An arginine offered a positive charge beside a largely nonpolar stretch of β-strands on the target, a DUF2190 family protein. All structures and effects described here came from computed predictions, and none was measured.

Target sequence: MATRETFTAGQVLTAAEMTNVATAMVAINAQTGTTYTTVLSDDGKLVTCDNASAIALTIPPNSSVAYGIGTQINIMQLGAGTVTITAGAGVTLRSDGSKLKTNAQYAVATCCKIATDTWVVVGNLKA

Starting minibinder, 83 residues: DRVLNRIKELLREEGLTFEAHMAHIDGLYFIEFVKRMPKGGIIIPLLPVPEEIYEAATSERGIENLARQLANIVVREYRRLNQ

That arginine, target Arg94, formed a salt bridge with binder Asp26. Nearby, binder Ala23, Phe30, Glu32 and Leu46 converged on target Val122.

## Step 1: Positions 36 to 38

The first binder replacements were arginine 36 to glutamate, methionine 37 to arginine and proline 38 to aspartate. The original residues lay against target Tyr106, Met25 and, marginally, Leu78, respectively. Computationally, the variant bound very unfavorably compared with the start, which remained the working design. No reliable pose emerged, and the cause could not be assigned to one replacement.

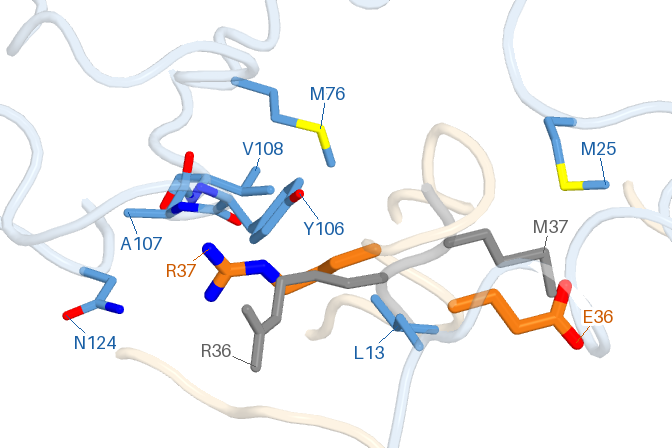
Arginine 36 to glutamate and methionine 37 to arginine on the earlier pose near target Met25 and Tyr106, with old side chains gray, new ones orange and target residues blue. Each close-up shows one of several predicted models, with close polar atoms joined by dashes; some don't hold up in repeat predictions, and the text doesn't count them.

## Step 2: Position 30

Binder phenylalanine 30, nestled against target Ile114, Val120 and Val122, was changed to serine. The complex was predicted to hold far less tightly than the working design's. Its geometry became uncertain, probably because a small hydroxyl side chain could not cover this hydrophobic patch.

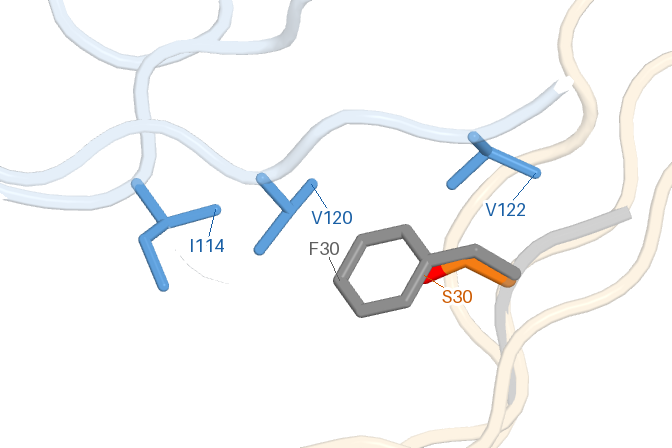
Phenylalanine 30 to serine on the earlier pose, with target Ile114, Val120 and Val122.

## Step 3: Positions 36 and 81

Next came arginine 36 to glutamine and leucine 81 to aspartate. The arginine had rested on target Tyr106, while the leucine grazed Ala24, Met25 and Val26. Predicted affinity was neither clearly raised nor lowered, and the pair was not kept. In a shifted pose, Gln36 brushed target Met76 and Tyr106 and Asp81 met Ala24, suggesting that neither original side chain was essential.

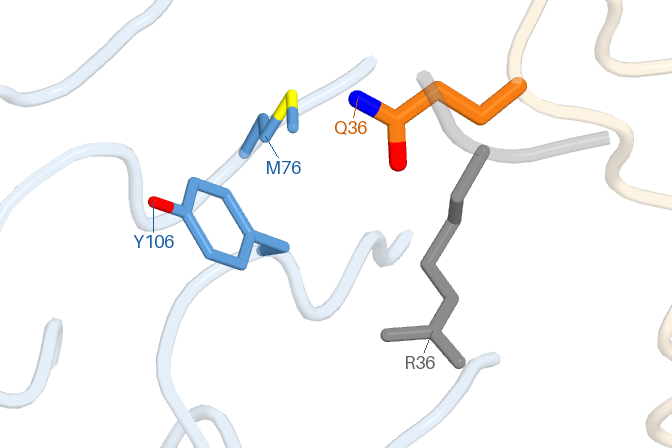
Arginine 36 to glutamine in the new pose, beside target Met76 and Tyr106.

## Step 4: Positions 37 and 53

Methionine 37, which contacted target Met25, was changed to arginine, and isoleucine 53, which had no steady target partner, to glutamate. With both in place, modelled engagement was far better, and this became the working design. Neither new residue touched the target consistently, so the contacts left the gain unexplained.

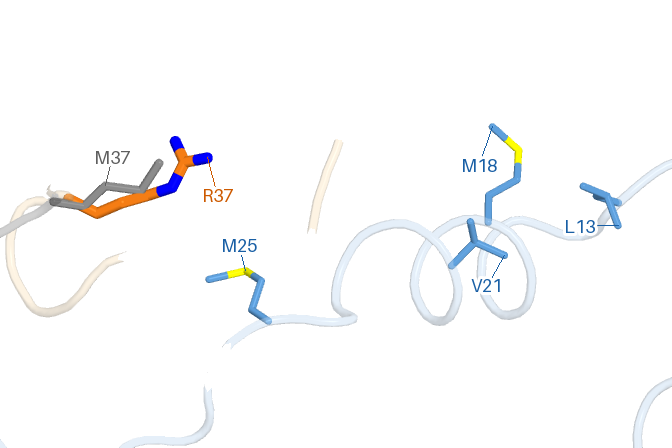
Methionine 37 to arginine, near target Met18, Val21 and Met25.

## Step 5: Positions 36 and 45

Arginine 36, now against target Met76 and Tyr106, was changed to asparagine, and proline 45, skimming target Gln72, to isoleucine. The predicted outcome was a loss of engagement, and both were dropped. Asn36 made no lasting contact, Ile45 just reached target Ala22, and the binder moved. Lost packing may have outweighed new hydrogen bonds to target Gly123 and Asn124.

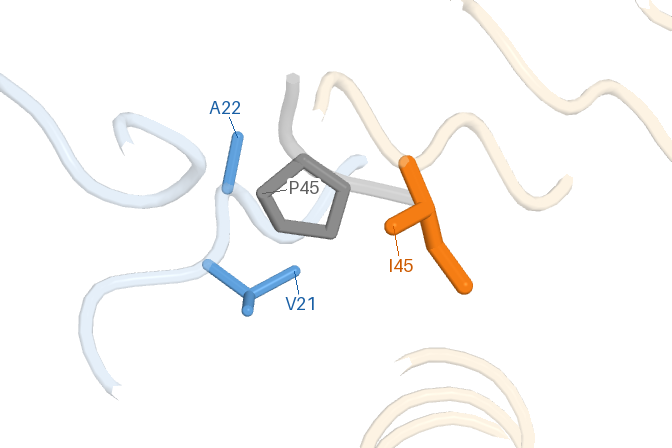
Proline 45 to isoleucine in the new pose, near target Val21 and Ala22.

## Step 6: Positions 32 and 80

Glutamate 32 to valine accompanied arginine 80 to threonine. Only the glutamate had steady contacts, lying on target Val108, Ala109 and Val122 and hydrogen-bonding to the side chain and backbone of Thr110. Per the model, the pair probably impaired recognition severely. No dependable pose remained, plausibly because valine could not supply those hydrogen bonds.

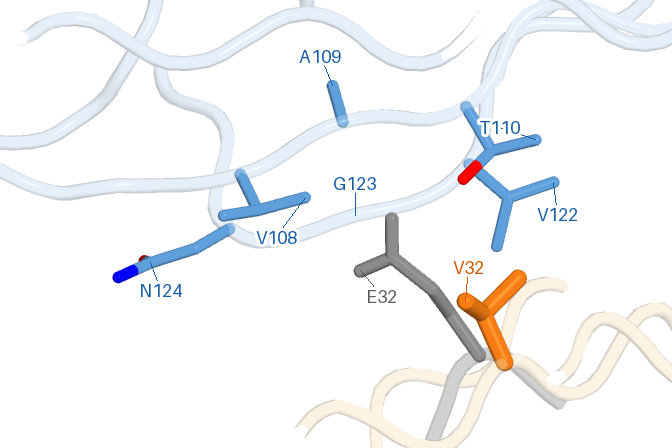
Glutamate 32 to valine on the earlier pose, with target Val108, Thr110 and Val122.

## Step 7: Positions 26 and 38

Aspartate 26, the partner of target Arg94, was changed to arginine, and proline 38, at the fringe of target Leu78, to aspartate. Computationally, this binder fared far worse than the working design and could not be placed reliably. Repulsion between arginines was a likely cause, although Asp38 had also featured in the first step's loss.

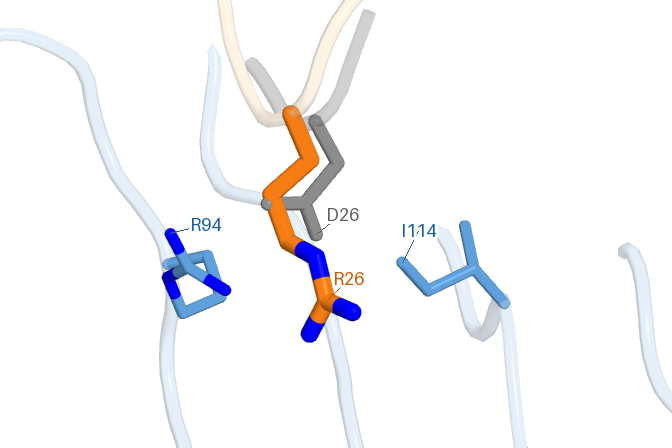
Aspartate 26 to arginine on the earlier pose, beside target Arg94 and Ile114.

## Step 8: Position 43

Isoleucine 43, a binder strand residue touching target Leu46 and Asn74, was changed to valine. The complex was predicted to bind more tightly, and valine was carried forward. It retained only the Asn74 contact. Perhaps the shorter side chain fitted more easily while preserving the β-branching that suits a strand.

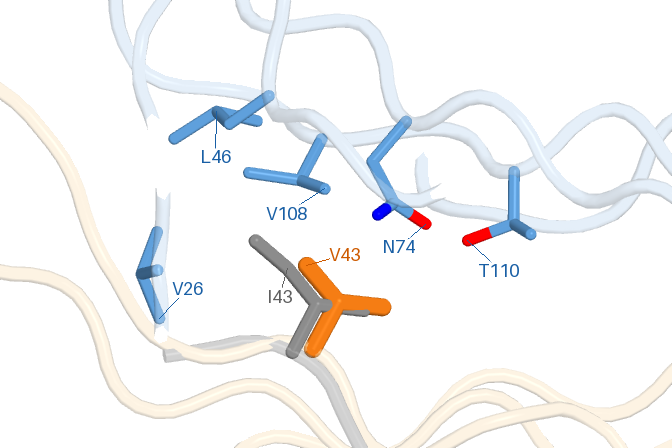
Isoleucine 43 to valine, with target Leu46 and Asn74.

## Step 9: Positions 28, 32 and 48

This step combined leucine 28 to tyrosine, glutamate 32 to asparagine and proline 48 to isoleucine. Only the glutamate had engaged the target, around Thr110. Expected affinity rose, and all three joined the working design. In an adjusted pose, Asn32 hydrogen-bonded to target Thr110, Ile48 grazed Gln72 and Cys112, and Tyr28 found no steady partner. Position 32 apparently needed no charge, though no single replacement could be credited.

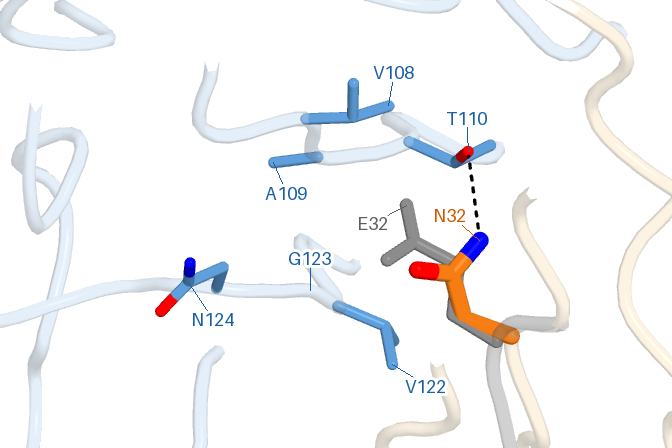
Glutamate 32 to asparagine, near target Thr110 and Val122.

## Step 10: Positions 40 and 81

Glycine 40 was changed to isoleucine and leucine 81 to tryptophan. The glycine had lightly touched target Met25, Ile28, Leu46 and Met76, and the leucine Ala24 and Met25. With these in place, modelled engagement was worse. Trp81 leaned on target Met25, but Ile40 made no steady contact and binder Arg36 left target Met76. Added bulk may have displaced the loop.

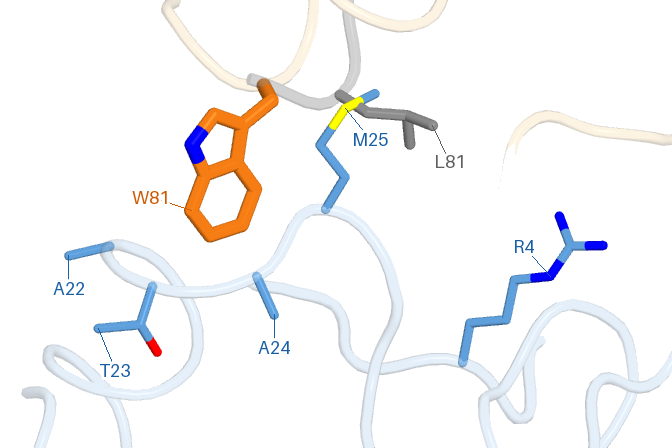
Leucine 81 to tryptophan, beside target Ala24 and Met25.

## Step 11: Positions 36 and 80

Arginine 36, lying on target Met76 and Tyr106, was changed to valine, and arginine 80, now near target Arg4, to lysine. The predicted outcome was an improvement, and both were kept. The binder shifted, with Val36 lightly touching target Met76, Tyr106 and Val108, and Lys80 making no steady contact. Either a better match to those nonpolar neighbors or eased charge repulsion could have helped.

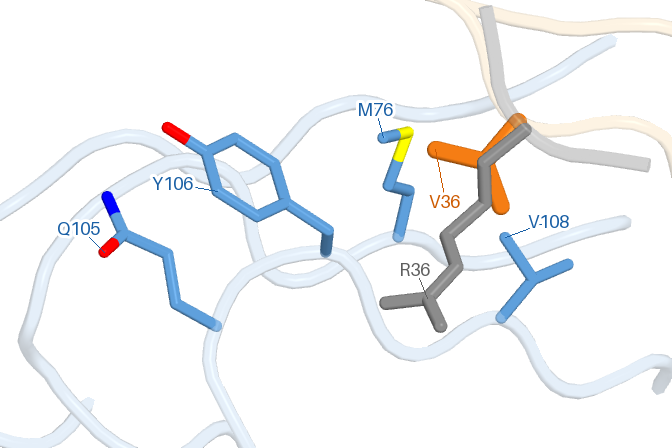
Arginine 36 to valine, among target Met76, Tyr106 and Val108.

## Step 12: Positions 43 and 46

Valine 43, on target Asn74, was changed to alanine, and leucine 46 to methionine. The leucine had sat against target Gln72, Thr110 and Val122, with a backbone hydrogen bond to Gln72. Per the model, recognition probably suffered greatly. Ala43 still reached Asn74, and Met46 kept the hydrogen bond but traded packing on Gln72 for target Cys112. Flexible methionine may have fitted the shifted interface less snugly than branched leucine.

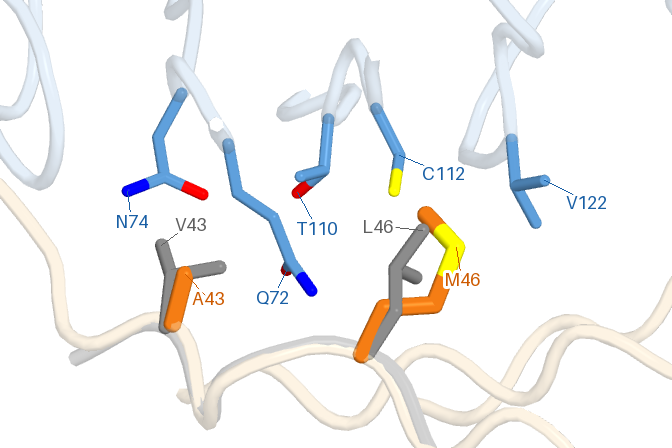
Leucine 46 to methionine and valine 43 to alanine in the new pose, with target Gln72, Asn74 and Cys112.

## Step 13: Positions 21 and 32

Histidine 21, against target Gly123 and Asn124, was changed to tyrosine, and asparagine 32, bonded to target Thr110, to glutamine. Computationally, the variant bound comparably to the working design, which was retained. Tyr21 added a hydrogen bond to target Asn124, and Gln32 one to the Val108 backbone. These may merely have repaid the cost of displacing water.

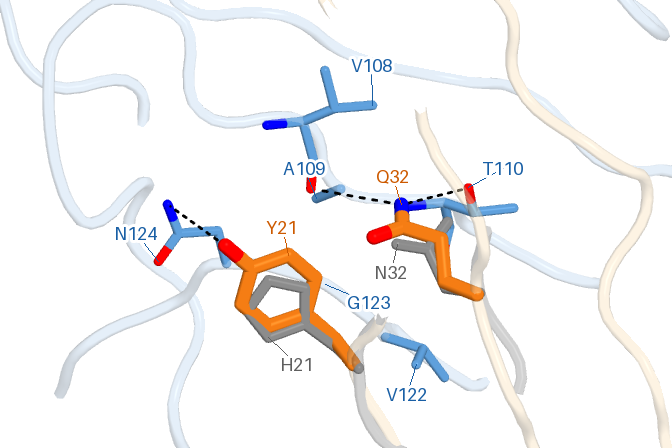
Asparagine 32 to glutamine and histidine 21 to tyrosine, with target Val108, Thr110 and Asn124.

## Step 14: Positions 42 and 46

Isoleucine 42, on target Ala24, was changed to lysine, and leucine 46, on target Gln72, Thr110 and Val122, to phenylalanine. The complex was predicted to be far weaker. Lys42 met target Leu46, while Phe46 additionally reached Leu13 and Cys112 but lost the backbone bond to Gln72. The ring may have pushed its strand out of alignment.

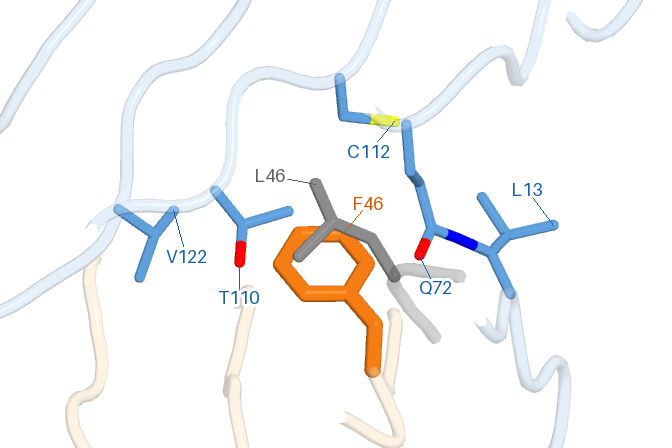
Leucine 46 to phenylalanine, among target Leu13, Gln72 and Cys112.

## Step 15: Position 45

Proline 45, in slight contact with target Gln72, was changed to arginine. Relative to the working design, predicted affinity fell. Arg45 found no steady partner, and neighboring binder Leu46 lost both its backbone bond to Gln72 and its contact with target Thr110. Proline's rigidity had probably helped position that leucine.

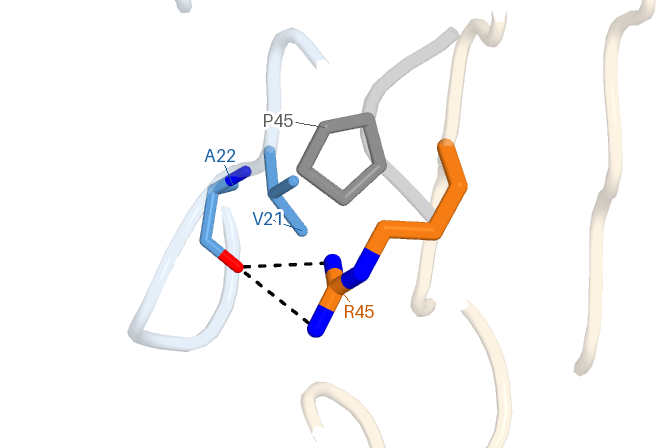
Proline 45 to arginine in the new pose, near target Val21 and Ala22.

## Step 16: Positions 32, 38 and 46

Asparagine 32 was changed to aspartate, and proline 38 and leucine 46 each to glutamate. The asparagine had bonded to target Thr110, the proline skimmed Leu78 and Tyr106, and the leucine covered Gln72, Thr110 and Val122. With these acids in place, modelled engagement was far worse. The hydrogen bonds survived, but Glu46 lay against only target Cys112. Placing charge in leucine's largely nonpolar seat was probably costly.

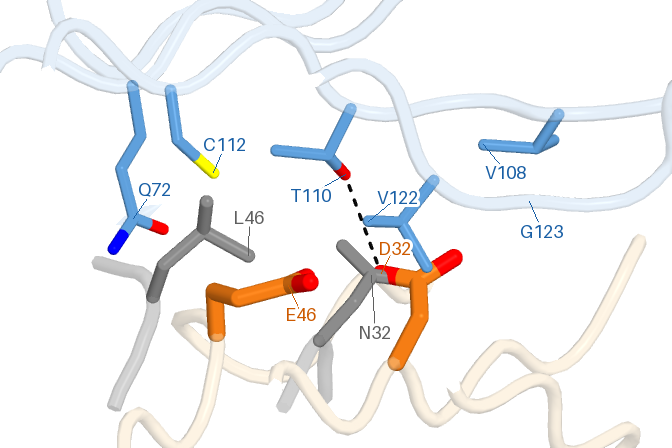
Leucine 46 to glutamate and asparagine 32 to aspartate, with target Thr110, Cys112 and Val122.

## Step 17: Positions 32, 45 and 46

Asparagine 32 to tryptophan, proline 45 to leucine and leucine 46 to alanine altered the residues facing target Gln72, Thr110 and Val122. The predicted outcome was a large loss, with no trustworthy pose. Removing a polar partner, a backbone restraint and hydrophobic packing together probably undermined this region.

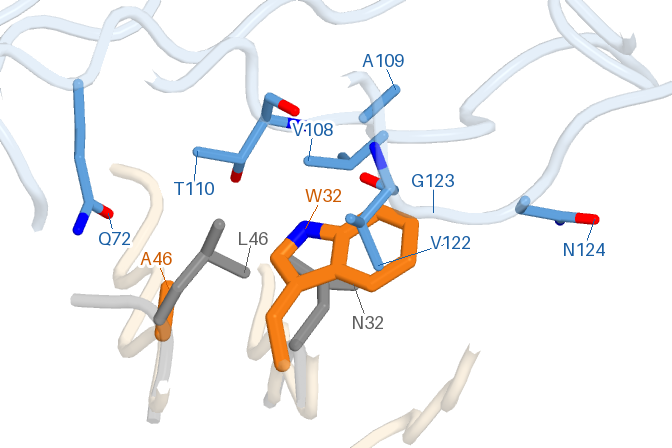
Asparagine 32 to tryptophan and leucine 46 to alanine on the earlier pose, with target Gln72, Thr110 and Val122.

## What the predictions favored

The best design arose in step 11 and was predicted to bind far better than the start. It carried Tyr28, Asn32, Val36, Arg37, Val43, Ile48, Glu53 and Lys80.

Final sequence: DRVLNRIKELLREEGLTFEAHMAHIDGYYFINFVKVRPKGGIVIPLLIVPEEEYEAATSERGIENLARQLANIVVREYRKLNQ

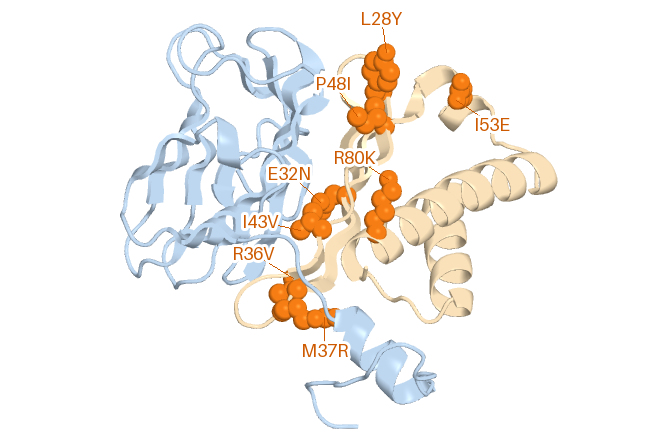
The final complex, with the target pale blue, the binder pale orange and side chains differing from the start as orange spheres.

The predictions favored hydrophobic cover around target Val122, supplied by binder Phe30 and Leu46, with Pro45 apparently supporting the leucine's backbone bond to target Gln72. They also favored aspartate at binder position 26 opposite target Arg94, and a hydrogen-bonding residue such as asparagine or glutamine at 32 opposite Thr110. Valine suited position 43 and was accommodated at 36, while Arg37 and Glu53 brought a large, unexplained gain together.

Serine at 30 and arginine at 45 were disfavored on their own. Replacing binder Leu46, reversing the charge at 26, or placing a hydrophobic residue at 32 or an acid at 38 always accompanied large predicted losses, although each was tested only alongside other replacements.